# Editing an antibody against the ribonuclease P protein component

The target is the ribonuclease P protein component from Chloroflexota, or possibly one domain of it: MKKELRIRKPLDFSHVYTNGRSWVNGLLVLKALHVDNSHESRFGFTVARRTGNTVVRNTVKRRLRESVRHTLVKDGWDMIFVARQKAAVVSYQELRDAVQSILSKANLLTIDRQEKT

The starting binder is an antibody Fv: VH: EVQLQESGPSLVKPSQTLSLTCSVTGDSVSNGAWSWIRKFPGNKLEYMGYIYYNSIESYHPSLKSRISITRDTSKNQYYLQLNSVTTEDTATYYCASSLLTVWGAGTTVTVSS VL: DIVLTQSPATLSVTPGDSVSLSCRASQSVELDLHWYQQKSHESPRLLIKYADELTSGIPSRFSGSGSGTDFTLSINSVETEDFGMYFCQQDVNFLITFGGGTKLEIK

Predicted structure:
Amino acid sequence: MKKELRIRKPLDFSHVYTNGRSWVNGLLVLKALHVDNSHESRFGFTVARRTGNTVVRNTVKRRLRESVRHTLVKDGWDMIFVARQKAAVVSYQELRDAVQSILSKANLLTIDRQEKT
Amino acid sequence: EVQLQESGPSLVKPSQTLSLTCSVTGDSVSNGAWSWIRKFPGNKLEYMGYIYYNSIESYHPSLKSRISITRDTSKNQYYLQLNSVTTEDTATYYCASSLLTVWGAGTTVTVSS
Amino acid sequence: DIVLTQSPATLSVTPGDSVSLSCRASQSVELDLHWYQQKSHESPRLLIKYADELTSGIPSRFSGSGSGTDFTLSINSVETEDFGMYFCQQDVNFLITFGGGTKLEIK
């Protein structure tokens, strides 16, 4: 599996929050901004402030990042996944299913592998 | 796959303490939250409370003074203790996973002289 | 406390009919409304989570809709195994309450 690319610059996060589209399900908010079809997709991960203490939030963020790493997505997007409060109390498999579901809702899933590019 | 099973007495006398055990397989009771629910005669469901990281997030307000939920991570079990029971506590008691996605089979407890 | 009011209390139908069950919350529960089925001598079974998300293994004749205060569970073409109790449940802010239930019975 190709390692996912991370959104690193604060301005790039701000662009997604300001100009992107949003989707919601029971566990997640997805904010996504189309950049360029030749652009590899990049990922950001955050956890809602009321989710818990630092240990809880870091655990949720780590599980969320791992779930997205195992999911095939379209290229050309900057995507920020925001874990909602309930993400702290669900199983890893429930979190994985929520990632699949929100990406399907946004029409960002793909079956095409982009290996060895 | 998560599975839950309740165990404990089927008959308790008024003023005594009701104690139930939930045995969990397929996940650890040290993760997330673990709940107790009861169903009264007449099919009314009542959420009783749960345990999360050594805290109870409450609970039906009328139970707060007499309920205790605890766990034993070495046995992968969690427990309900309900003090000073009356005949109004006669119900089927369920344990359930954090967001009530998986339920135990239930155990019927009668409070009677 | 958030009160969930289910209606009707009893719904008598013939297999093959399509039905809708209502759940009304006393204040907004956003999307945090879930539907359960409970048959005699069984534990509750989660059907719909977060208003409209069908649980894995539940037949597609079940669907959910609504947000905020007004929610509906729909069953297209009721089958004989669908008779039993249906409960709504909310957990906004982890303050869990249940509706009083709707009994779905054969006419």

Binder residues are marked HC (heavy chain) or LC (light chain), and unmarked residues belong to the target. Numbering runs sequentially along each chain and follows no antibody scheme.

The site has a basic side, around R84 and K86, and a nonpolar side, around V89 and V90. At the start, the LC meets the basic residues with acidic side chains and reaches across to V24 and G26, while the HC rests against V89 and V90.

All structures and binding outcomes here are computed predictions, not measurements. Each candidate is built from and compared with the template, the best design so far.

## HC G32->L and LC D91->S

With these edits in place, the target is predicted to be engaged worse than by the template. HC G32, in CDR-H1, only grazes V89, whereas LC D91, in CDR-L3, holds K86 through packing, a salt bridge and a backbone hydrogen bond. The candidate has no reliable pose. Serine cannot form that salt bridge, a plausible cost, though the leucine may also contribute.

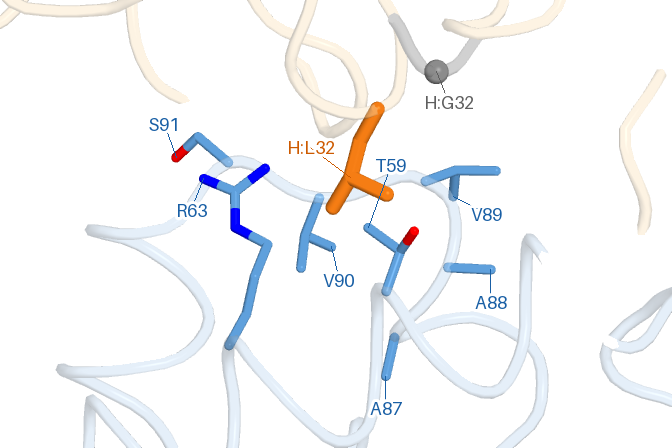
HC G32->L near V89, V90 and S91, with the old side chain gray, the new one orange and target residues blue. In every panel, a dashed line is a polar contact in that particular model; the text follows the consensus of the predictions, so the two can differ.

## LC F94->N and LC I96->Y

Predicted binding is reduced after this pair. In CDR-L3, LC F94 lies against Q85, K86 and V89, while LC I96 makes no lasting contact. No dependable pose emerges. Asparagine may cover too little surface, or tyrosine may crowd the loop; the two effects cannot be separated.

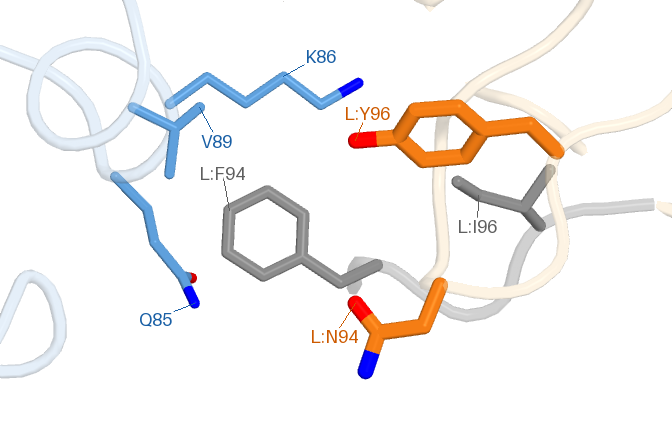
LC F94->N and LC I96->Y with Q85, K86 and V89.

## HC L99->E

Given HC L99->E, the candidate is expected to fall short of the template. This CDR-H3 leucine nestles against K86, V89 and V90, and with glutamate the pose becomes uncertain. An acid might seem a good partner for K86, but it probably sits poorly against two valines.

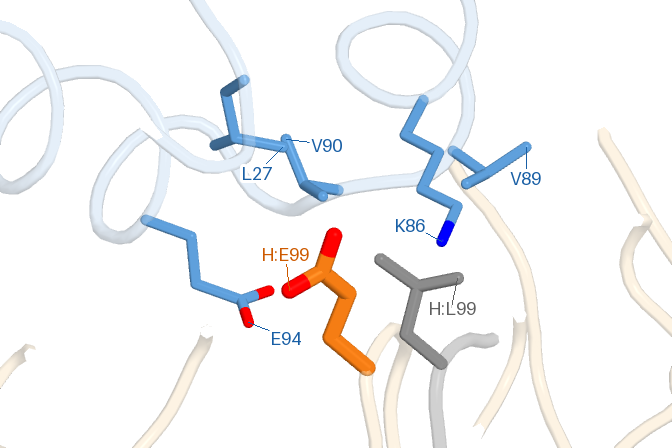
HC L99->E among L27, K86, V89 and V90.

## HC G32->K

With HC G32->K in place, modelled engagement of the target is better than the template's. Where glycine hardly reached V89, lysine packs against V90 and S91 and forms a salt bridge with E94. HC Y50 also settles onto V89. Lysine seems to fit because its hydrocarbon stem covers surface while its charged tip reaches an acid. This candidate becomes the template.

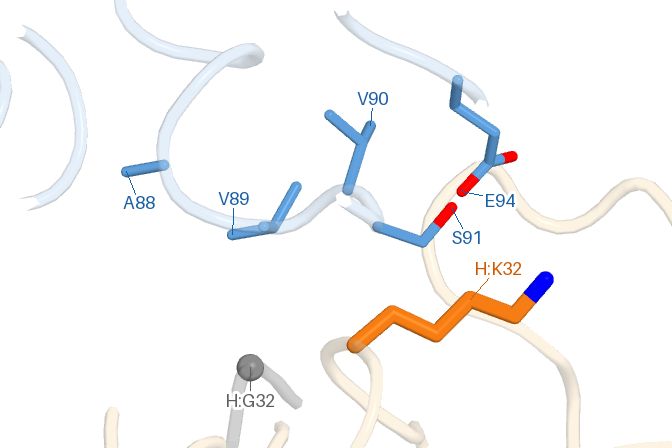
HC G32->K beside V90, S91 and E94.

## HC S55->N

Predicted binding after HC S55->N is essentially unchanged. Neither small polar residue makes steady target contact from this CDR-H2 position, so the template stays.

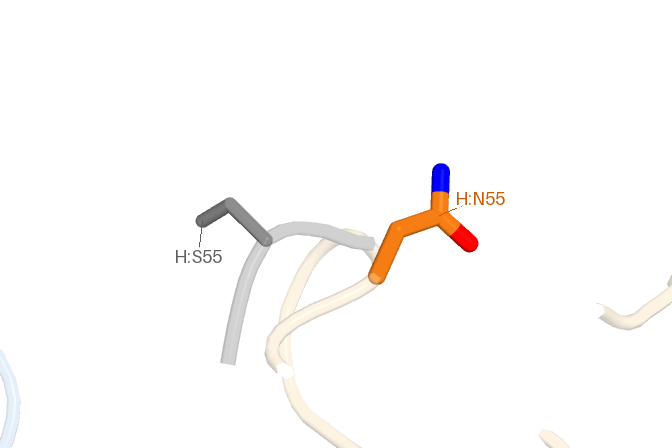
HC S55->N, with no target residue close enough to draw.

## HC S98->L and LC F94->Q

Given these edits, the candidate is expected to fall far short of the template. HC S98, in CDR-H3, touches V89 and hydrogen bonds to its backbone, and LC F94 covers Q85 and V89. The candidate cannot be placed with confidence. Leucine lacks serine's hydroxyl and glutamine lacks the aromatic face, so either loss could matter.

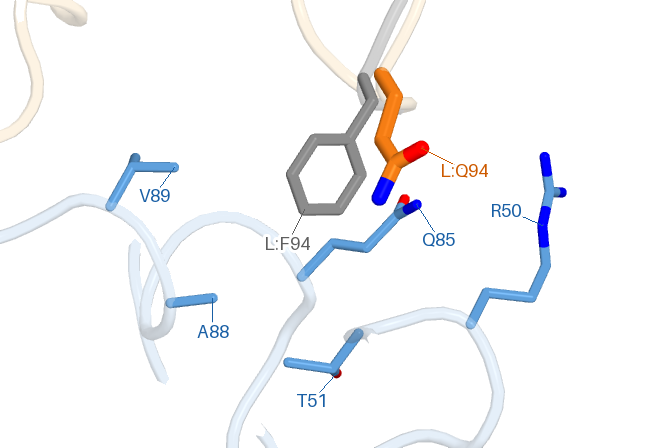
LC F94->Q near Q85, A88 and V89, with the candidate laid onto the earlier design's pose.

## LC F94->G

With LC F94->G alone, the target is predicted to be engaged less well. The ring's packing on Q85 and V89 shrinks to a brush with Q85. LC N93 gains a hydrogen bond to R50, but apparently that does not make up for removing the side chain.

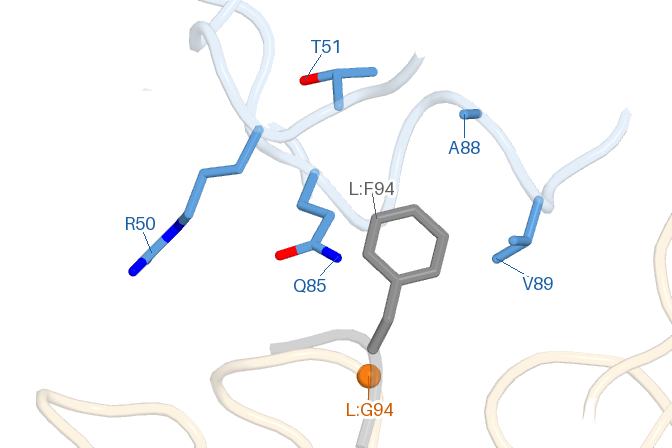
LC F94->G near R50, Q85 and V89.

## LC E30->W

Predicted binding improves after LC E30->W. This CDR-L1 glutamate forms a salt bridge with R84, while the tryptophan has no consistent target contact in this candidate. The contacts do not explain the gain, though they suggest this salt bridge is dispensable. The edit is carried forward.

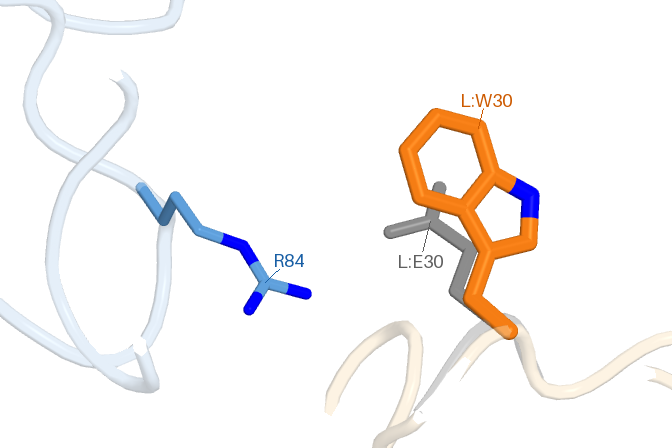
LC E30->W next to R84.

## HC L99->H

Given HC L99->H, the candidate is expected to bind far worse than the template. Leucine packs against K86 and V90, and histidine leaves no trustworthy pose. Like glutamate, it brings polar atoms to a spot that seems to prefer hydrocarbon.

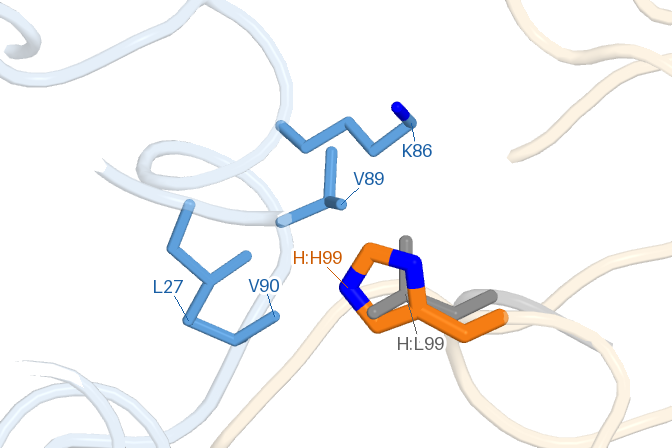
HC L99->H near K86, V89 and V90, with the candidate laid onto the earlier design's pose.

## HC A33->I and LC Y50->F

With this pair in place, computed engagement is worse than the template's. In CDR-H1, isoleucine keeps HC A33's packing on V89 but loses its backbone-to-backbone hydrogen bond. In CDR-L2, phenylalanine keeps LC Y50's contacts with G26 and K86 and adds L27.

Elsewhere, LC E53 gains a hydrogen bond to the G26 backbone and LC F94 meets K86. However, HC K32 loses V90 and its E94 salt bridge, and HC Y50 leaves V89. The bulkier isoleucine may be displacing its loop, although neither edit is tested alone.

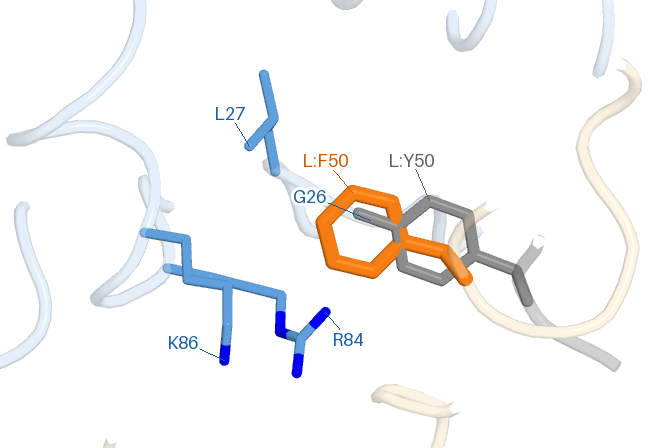
LC Y50->F with G26, L27 and K86.

## LC D32->W

Predicted binding drops sharply after LC D32->W. In the template, this CDR-L1 aspartate forms salt bridges with both R84 and K86. Tryptophan yields no credible pose, probably because it removes the charge they share and adds considerable bulk.

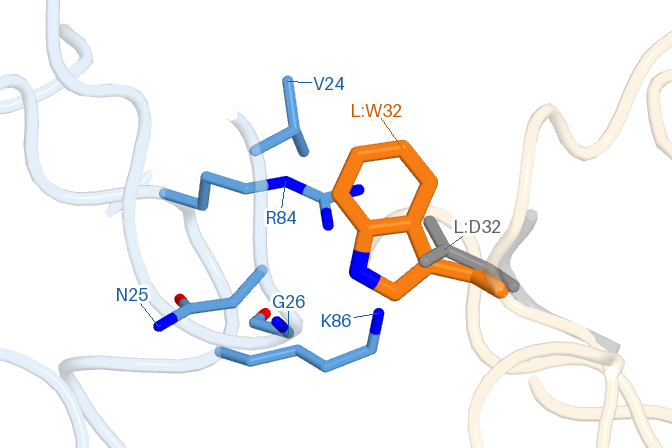
LC D32->W near R84 and K86, with the candidate laid onto the earlier design's pose.

## HC Y50->E and HC L99->P

Given these edits, the candidate is expected to trail the template. HC Y50, in CDR-H2, gives up packing on V89 for a glutamate that only skims K86. Proline loses HC L99's hold on K86 and V90.

The pose shifts. HC Y53 takes over V90 and S91 from HC K32, which now touches E94 without a salt bridge. Both edits remove packing around the valines, which may explain the slip.

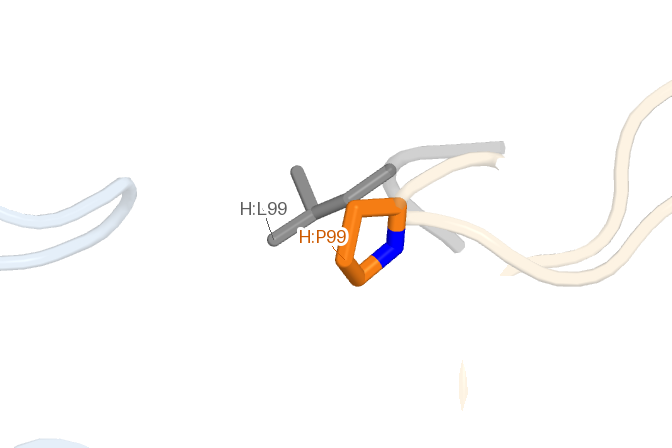
HC L99->P, with the old binder laid onto the new pose and no target residue close enough to draw.

## LC Y50->D and LC F94->K

With these edits in place, the target is predicted to be engaged better than by the template. Aspartate trades LC Y50's packing on G26 and K86 for a hydrogen bond to the G26 backbone. Lysine keeps LC F94's contact with Q85 but lets go of V89. Meanwhile, HC S98 gains a hydrogen bond to E94, and LC L31 packs against V24 and N25.

An exposed loop backbone plausibly suits aspartate, and lysine's stem may partly stand in for the ring. Neither edit can claim the gain alone, and both enter the template.

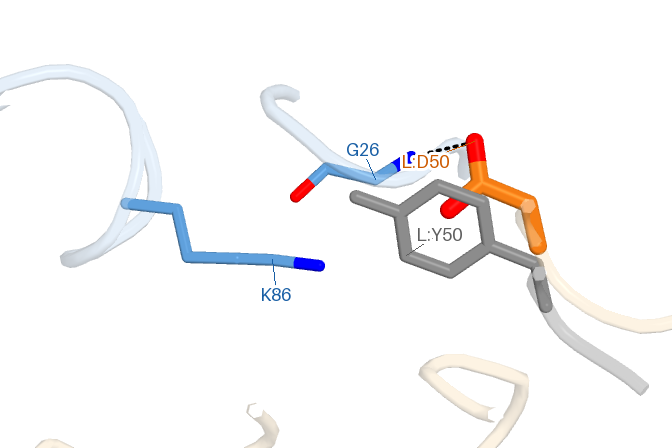
LC Y50->D beside G26 and K86.

## LC L31->I and LC V92->E

Predicted binding improves after this pair. In CDR-L1, isoleucine packs against V24 and N25 just as leucine does. In CDR-L3, LC V92 grazes R84 and Q85, and its replacement grazes R50 and Q85. An acid may suit these basic surroundings, but no salt bridge appears, and the contacts leave the gain unexplained. Both edits are kept.

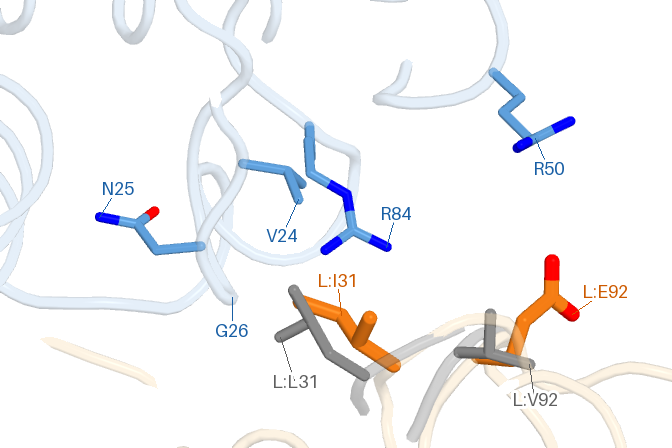
LC L31->I and LC V92->E with V24, N25, R50 and R84.

## LC N93->S

Given LC N93->S, the candidate is expected to roughly equal the template. The CDR-L3 asparagine only brushes Q85 and serine makes no steady contact, so little seems to be at stake. The template is retained.

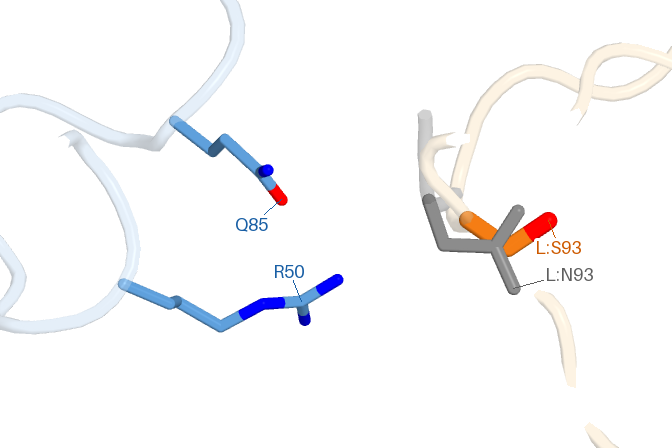
LC N93->S near R50 and Q85.

## HC K32->V

With HC K32->V in place, modelled engagement is worse than the template's. Valine still packs against V90 and S91 but cannot form the E94 salt bridge, and HC Y50 loses V89. New hydrogen bonds, from HC Y52 to the A88 backbone and from LC E53 to S101, apparently do not compensate. This suggests that lysine's charge and reach matter beyond its packing.

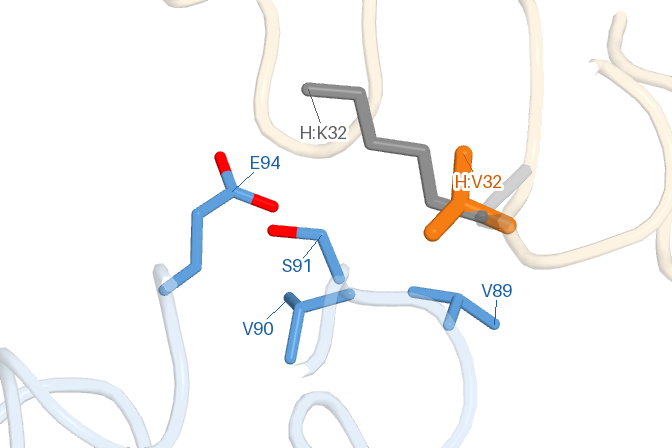
HC K32->V beside V90, S91 and E94.

## LC A51->M

Predicted binding after LC A51->M is about the same. Neither side chain holds a contact with the target from this CDR-L2 position, and the edit is not kept.

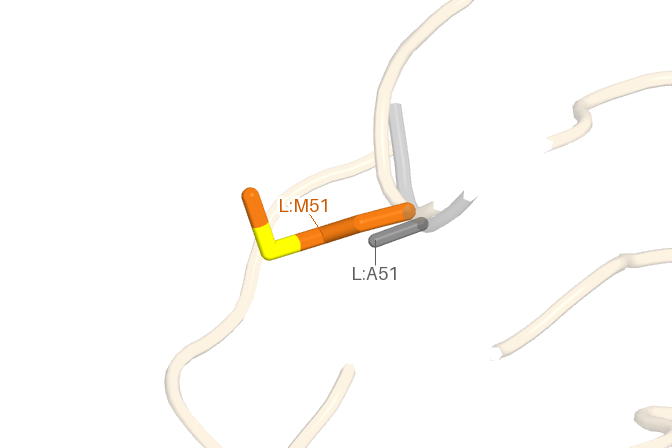
LC A51->M, with no target residue close enough to draw.

## The resulting design

The best design carries HC G32->K, LC E30->W, LC L31->I, LC Y50->D, LC V92->E and LC F94->K: VH: EVQLQESGPSLVKPSQTLSLTCSVTGDSVSNKAWSWIRKFPGNKLEYMGYIYYNSIESYHPSLKSRISITRDTSKNQYYLQLNSVTTEDTATYYCASSLLTVWGAGTTVTVSS VL: DIVLTQSPATLSVTPGDSVSLSCRASQSVWIDLHWYQQKSHESPRLLIKDADELTSGIPSRFSGSGSGTDFTLSINSVETEDFGMYFCQQDENKLITFGGGTKLEIK

It is predicted to bind far better than the starting antibody, with a confidently modelled interface. In this complex, LC W30 does make contact, packing against V24, V29 and R84.

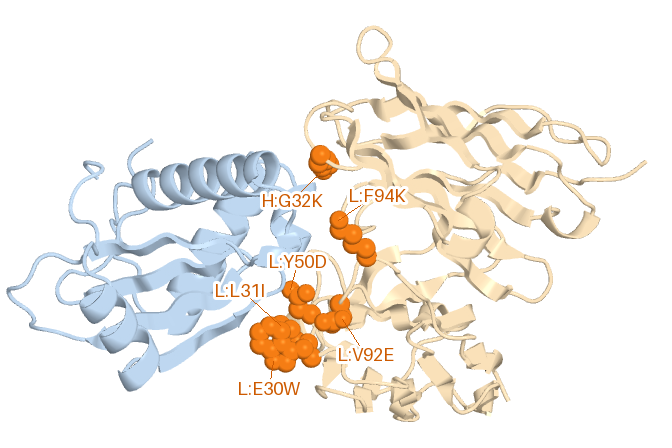
The whole final complex, with the target pale blue, the binder pale orange and side chains that differ from the start as orange spheres.

## What this target wants

On the basic side, the predictions favor acids at LC 32, pairing with R84 and K86, and probably at LC 91, pairing with K86. Nearby, they favor tryptophan at LC 30 and accommodate a branched nonpolar residue at LC 31 over V24 and N25. Aspartate at LC 50, facing the G26 backbone, and lysine at LC 94, against Q85, are supported only as a pair.

Around V89 and V90, the predictions favor leucine at HC 99 and lysine at HC 32, reaching E94. The best design also keeps tyrosines at HC 50 and HC 52 on V89, a small alanine at HC 33 bonded to the V89 backbone, and serine at HC 98 hydrogen bonding to E94.

The predictions argue against polar residues at HC 99, tryptophan in place of LC D32, valine in place of HC K32 and glycine at LC 94. The edits tried at HC 55, LC 51 and LC 93, which have little or no target contact, make little predicted difference.